# Side-chain replacements in a nanobody against a DUF2203 protein

The starting design is a 121-residue nanobody (VHH) modelled against a mostly helical surface of a DUF2203 domain-containing protein from a Chloroflexota bacterium. All structures and effects described here are computed predictions, untested by experiment.

Target sequence: MDSFDRYFTEEEANALLEELLPDIELLISTRNRIVEIQPEFDSGLQKALGNGGSHATGELLILMGRIQRLVERIQRTGALVKNLEQGLLDFPAEREGRTVYLCWQYGEPTVAYWHDIDAGFAGRQPL

Starting nanobody: QVQLQESGGGLVQAGGSLRLSCAASGRTFSTFVMGWFRQAPGTEREFVAAINLIISKTYYADSVKGRFTISIDKAKNTVYLQMNSLKPEDTAVYYCAAGSFSRGSGDYDYWGQGTQVTVSS

Numbering runs sequentially along each chain and follows no antibody scheme. The nanobody surrounds target Leu49 with Val33 of CDR1, Ala50 and Tyr59 of CDR2, and Tyr108 of CDR3. Its Ile54 rests against target Met64, Ile67 and Leu84, and its Ile55 against target Ile34, Val35 and Gln38. Binder Phe32 covers target Gln68 and Val71, while binder Phe101 spans target Leu45 and Met64.

## CDR2 and CDR3 around target Leu49

For tyrosine 59 to glutamine, the predicted verdict is a loss. The tyrosine lies against target Leu45, Gln46 and Leu49, whereas the variant cannot be placed reliably on the target. Glutamine probably lacks the broad ring surface that suits the two leucines. The starting design remains the baseline.

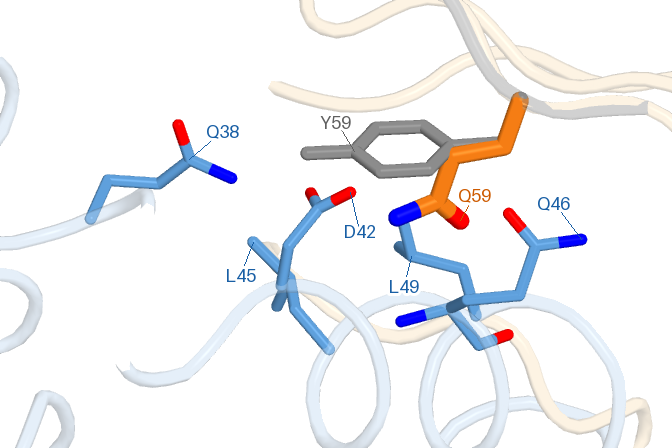
Tyrosine 59 to glutamine is overlaid on the baseline pose, with the old side chain gray, the new one orange, and target residues including Leu45, Gln46 and Leu49 blue. Each close-up shows one of several predicted models, with close polar atoms joined by dashes; the discussion ignores those that don't recur across predictions.

According to the structural model, combining glycine 104 to leucine, serine 105 to glycine and tyrosine 108 to serine decreases binding. Binder Gly104 and Ser105 only graze the target, but Tyr108 both rests on target Leu49 and hydrogen-bonds to its backbone. Serine is probably too short for that double role, although the replacements are not separated. The variant has no dependable pose and is dropped.

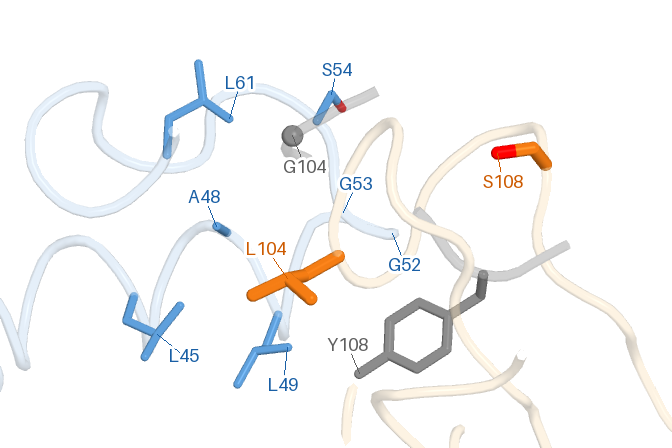
Glycine 104 to leucine and tyrosine 108 to serine are overlaid on the baseline pose near target Leu49, Gly53 and Leu61.

Glycine 104 to histidine alone is annotated as affinity-reducing in the prediction. The glycine makes marginal contact with target Ala56 and Leu61, and the variant's position is uncertain, so the contacts do not explain the loss. The baseline stands.

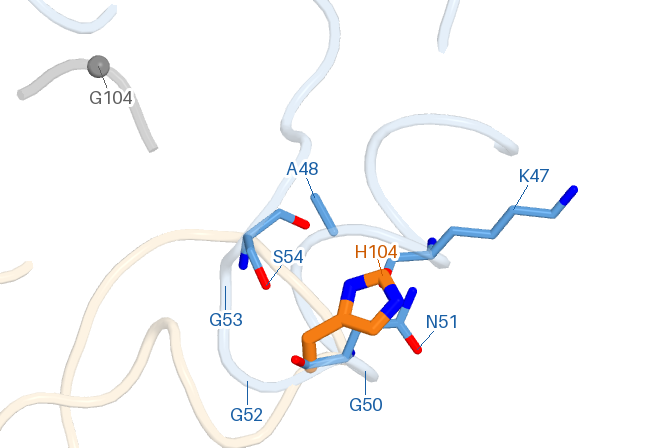
Glycine 104 to histidine is overlaid on the baseline pose beside target Ala48, Gly52, Gly53 and Ser54.

With tyrosine 59 to isoleucine, serine 105 to glycine and tyrosine 108 to arginine, the modelled grip loosens. Both tyrosines that meet target Leu49 are removed, along with a serine that brushes target Gly53 and Leu61, and no clear binding mode emerges. Loss of aromatic cover over the leucine is a plausible cause. The variant is not kept.

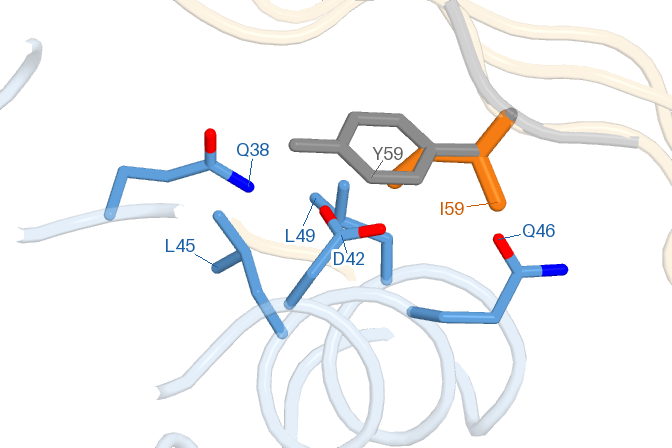
Tyrosine 59 to isoleucine is overlaid on the baseline pose against target Leu45, Gln46 and Leu49.

Phenylalanine 101 to tyrosine, glycine 104 to histidine and glycine 106 to valine are assessed together, and the computed verdict is a gain. Binder Tyr101 keeps the contact with target Met64, exchanges Leu45 for Leu61, and adds a backbone hydrogen bond to Gln68. Where the glycines hardly reach the target, His104 now meets target His55, and Val106 sits on target Ala48 and Leu49. Binder Tyr59 also gains a hydrogen bond to target Asp42.

Valine suits that nonpolar patch, but no single replacement can take the credit. Since His104 is unfavorable alone, its effect either depends on its neighbors or is outweighed by them. This variant becomes the baseline.

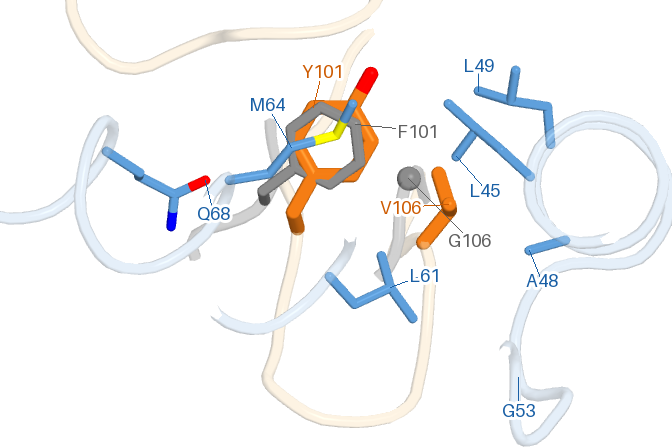
Phenylalanine 101 to tyrosine and glycine 106 to valine are shown with target Ala48, Leu49, Leu61, Met64 and Gln68.

## The target helix bearing Gln68 and Gln75

The model indicates that phenylalanine 29 to glutamate, histidine 104 to glutamine and tyrosine 108 to phenylalanine together greatly decrease binding. In the baseline, binder Phe29 lies against target Gln75 and forms a backbone hydrogen bond to it, while binder His104 meets target His55. Phenylalanine at 108 lacks the hydroxyl that bonds to the backbone of target Leu49. That may contribute, but the variant has no reliable pose and the cause stays unresolved. It is set aside.

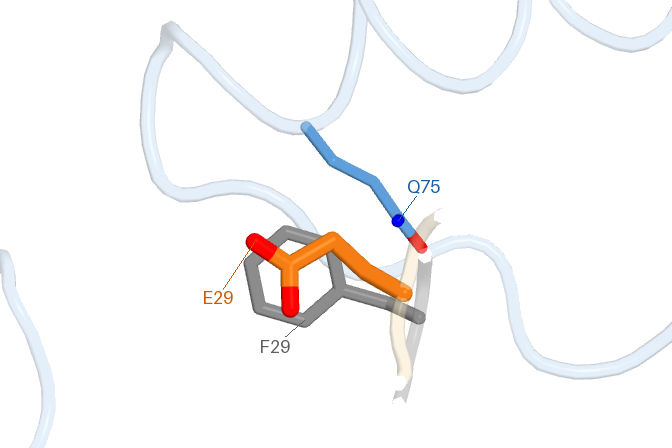
Phenylalanine 29 to glutamate is overlaid on the baseline pose next to target Gln75.

The predicted annotation for phenylalanine 29 to isoleucine is roughly affinity-neutral. Isoleucine makes no lasting contact, and binder Phe32 leaves target Gln68 and Val71. Binder Thr31 takes over those two partners, and binder Arg27 forms a salt bridge with target Glu72. CDR1 appears to compensate by rearranging, and the baseline keeps Phe29.

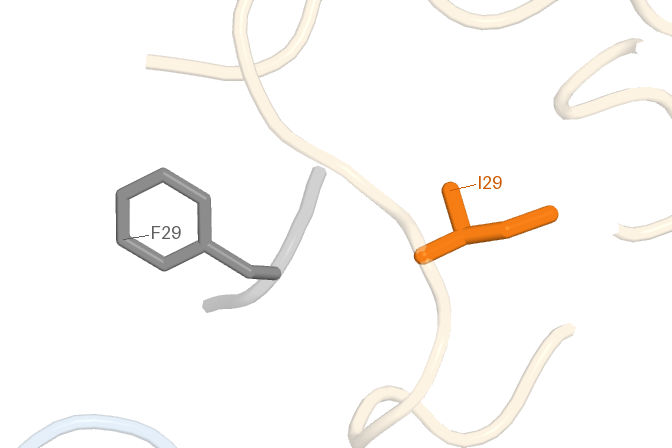
Phenylalanine 29 to isoleucine is shown with the baseline laid onto the variant's pose and no target residue near enough to draw.

The predicted grip loosens sharply with tyrosine 59 to tryptophan, serine 100 to arginine and tyrosine 101 to glutamine. Tryptophan lacks the hydroxyl that binder Tyr59 offers target Asp42, and glutamine removes the ring lying on target Leu61 and Met64. Arginine adds bulk and charge where serine just reaches target Gln68. Any of these could explain why the variant finds no settled position, and none is retained.

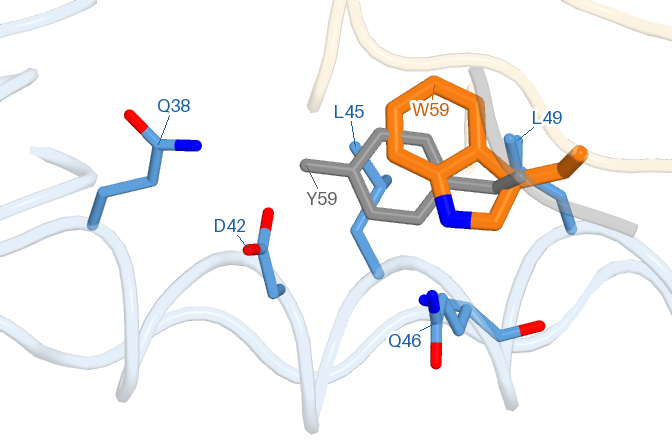
Tyrosine 59 to tryptophan is shown with target Asp42, Leu45, Gln46 and Leu49.

For serine 100 to glycine alone, the computed verdict is a large loss. The variant cannot be positioned with confidence, which the serine's faint contact with target Gln68 does not explain. Glycine allows more backbone freedom and may unsettle the shape of CDR3. The serine stays.

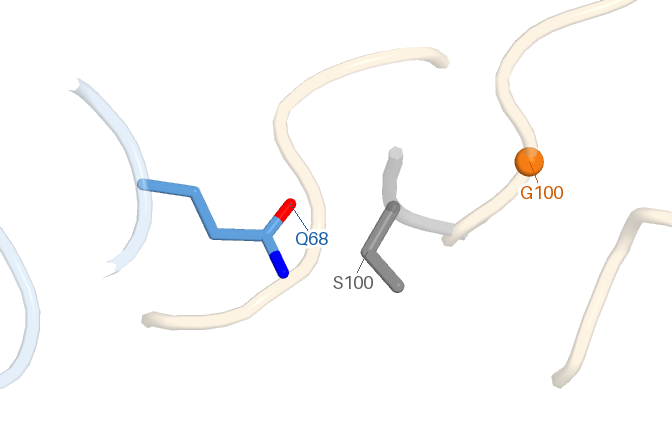
Serine 100 to glycine is overlaid on the baseline pose near target Gln68.

## Target Leu49 and the adjoining loop

In the structural model, serine 105 to phenylalanine decreases binding. Serine fits against target Gly53, whereas the larger ring only skims Gly53 and Ser54. Binder Tyr101 gains contact with target Leu45, evidently without making up the difference. The ring may be too bulky to settle against this loop, and the baseline is unchanged.

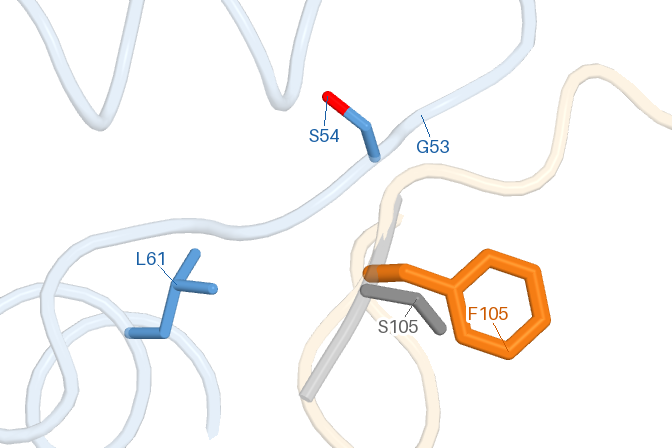
Serine 105 to phenylalanine is shown beside target Gly53, Ser54 and Leu61.

Valine 33 to isoleucine is predicted to be about affinity-neutral. Both side chains contact target Leu49, while binder Ile55 loses contact with target Ile34. An extra carbon on the same beta-branched shape seems to offer no net benefit, and the replacement is not adopted.

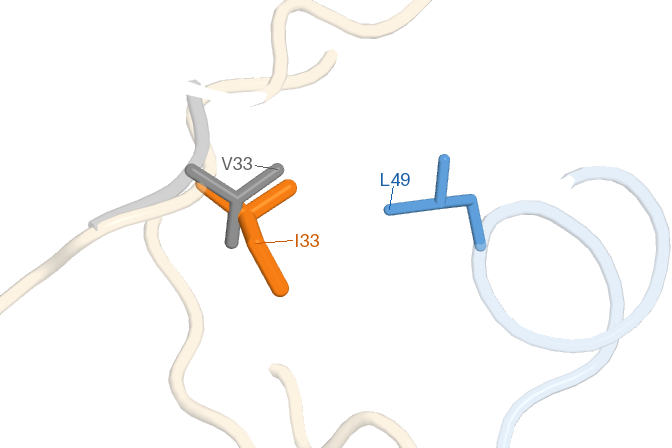
Valine 33 to isoleucine is shown against target Leu49.

## The helical face around target Leu61 and Met64

The modelled grip is far looser with phenylalanine 32 to serine, isoleucine 55 to serine and serine 102 to alanine. Small polar groups replace the ring covering target Gln68 and Val71 and the branched chain against target Ile34, Val35 and Gln38. Binder Ser102 scarcely reaches target Leu61, so lost hydrophobic packing is the likelier cause, though it is not isolated. The variant has no trustworthy pose and is discarded.

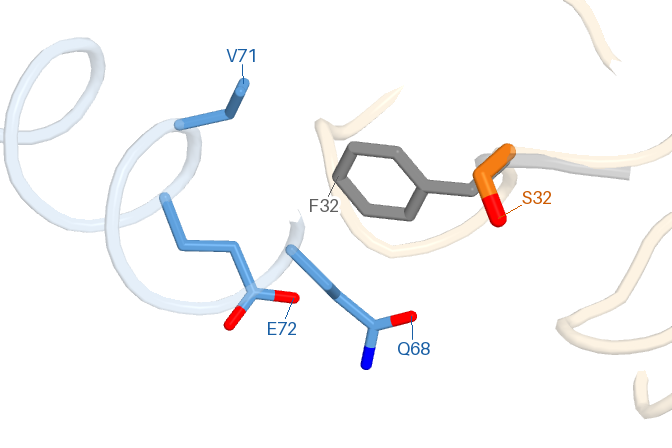
Phenylalanine 32 to serine is overlaid on the baseline pose near target Gln68, Val71 and Glu72.

Asparagine 52 to glutamate is assessed next, and the predicted verdict is a gain. Both residues lie against target Met64, and no salt bridge appears for the new charge. Elsewhere, binder Ile55 gains contact with Met64, and binder Ala50 recovers its contact with target Leu49. The benefit may therefore come from a closer seating of CDR2. Glu52 joins the baseline.

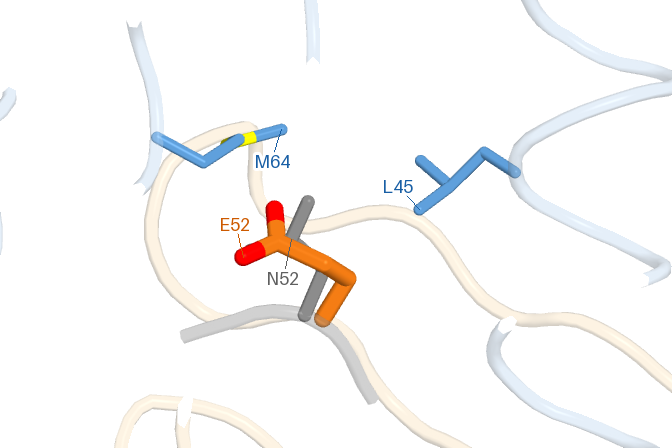
Asparagine 52 to glutamate is shown with target Leu45 and Met64.

According to the model, serine 102 to glutamine leaves binding essentially unaffected. Neither residue engages the target consistently, so this polar exchange probably has little to act on. The baseline retains serine.

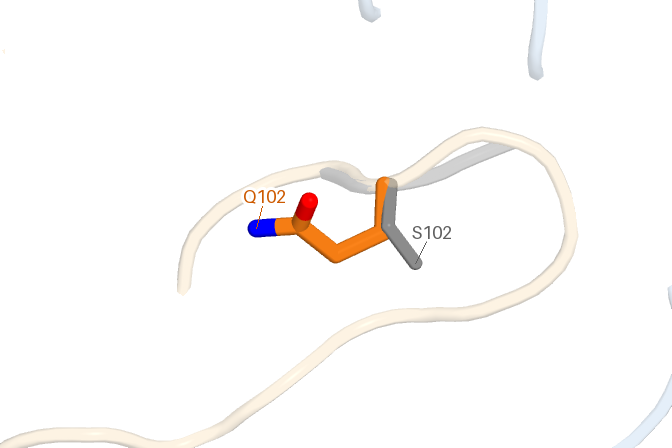
Serine 102 to glutamine is shown with no target residue close enough to draw.

The computed annotation for arginine 103 to lysine is approximately affinity-neutral. The positive charge is preserved, a glancing contact with target Leu61 disappears, and binder His104 regains contact with target His55. These small shifts seem to matter little overall, and arginine is kept.

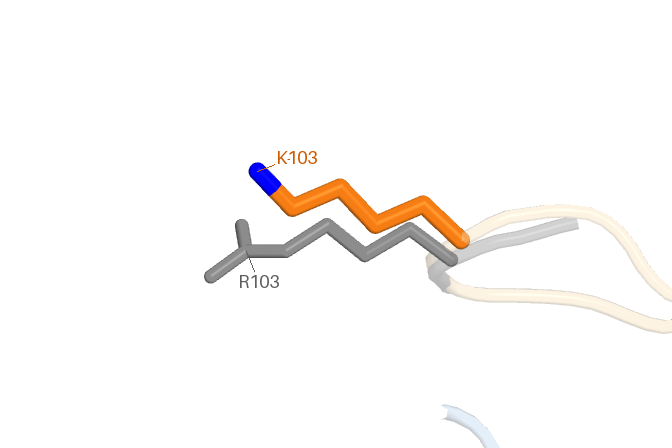
Arginine 103 to lysine is shown with no target residue in drawing range.

## CDR1 against target Leu49

With valine 33 to leucine, the predicted grip tightens. Leucine contacts target Leu49 as valine does, while binder Ala50 loses that contact. Elsewhere, binder Phe29 regains its backbone hydrogen bond to target Gln75, binder Ser30 meets target Gln68, and binder Ile54 meets target Ile34. Isoleucine, of equal size, is neutral on an earlier baseline, so leucine's more distant branch point may seat the nanobody better, although the backgrounds differ. The replacement is carried forward.

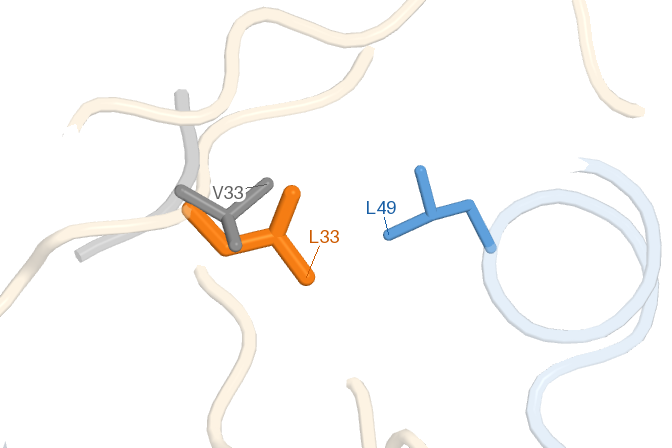
Valine 33 to leucine is shown against target Leu49.

## The complete interface

The best design combines valine 33 to leucine, asparagine 52 to glutamate, phenylalanine 101 to tyrosine, glycine 104 to histidine and glycine 106 to valine. It is predicted to bind far better than the starting design, with a confidently modelled interface.

Final nanobody: QVQLQESGGGLVQAGGSLRLSCAASGRTFSTFLMGWFRQAPGTEREFVAAIELIISKTYYADSVKGRFTISIDKAKNTVYLQMNSLKPEDTAVYYCAAGSYSRHSVDYDYWGQGTQVTVSS

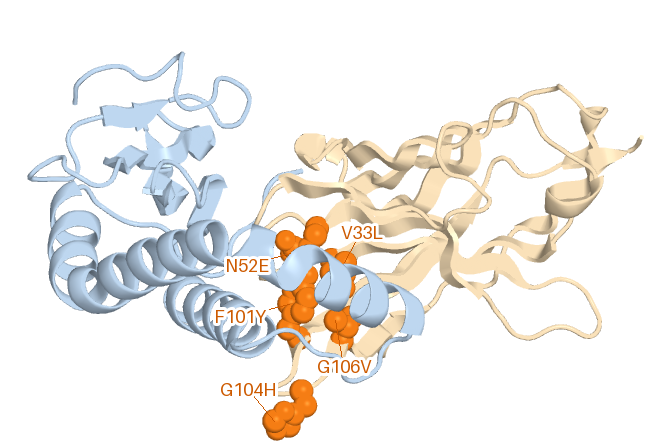
The final complex is shown with the target pale blue, the binder pale orange, and side chains that differ from the start as orange spheres.

The predictions favor a binder that encloses target Leu49 in aliphatic and aromatic side chains, here Leu33, Phe47, Tyr59, Val106 and Tyr108. The two tyrosines also supply hydrogen bonds, to target Asp42 and the Leu49 backbone respectively. A second patch, along the target helix from Leu61 to Val71, favors rings at binder positions 32 and 101, branched hydrophobic residues at 54 and 55, and glutamate over asparagine at 52. Polar contacts border these patches, including a salt bridge from binder Lys57 to target Asp42 and a hydrogen bond from binder Ser30 to target Glu72, though no variant tests either.

The models disfavor glutamine at binder position 59, glycine at 100 and phenylalanine at 105, as well as combinations that strip large side chains from either patch. Histidine at 104 is favored only in company with Tyr101 and Val106, while similar polar residues at 102 and 103 change little. Overall, the predictions favor keeping the aromatic contacts and Ser100 while refining the fit around target Leu49 and Met64.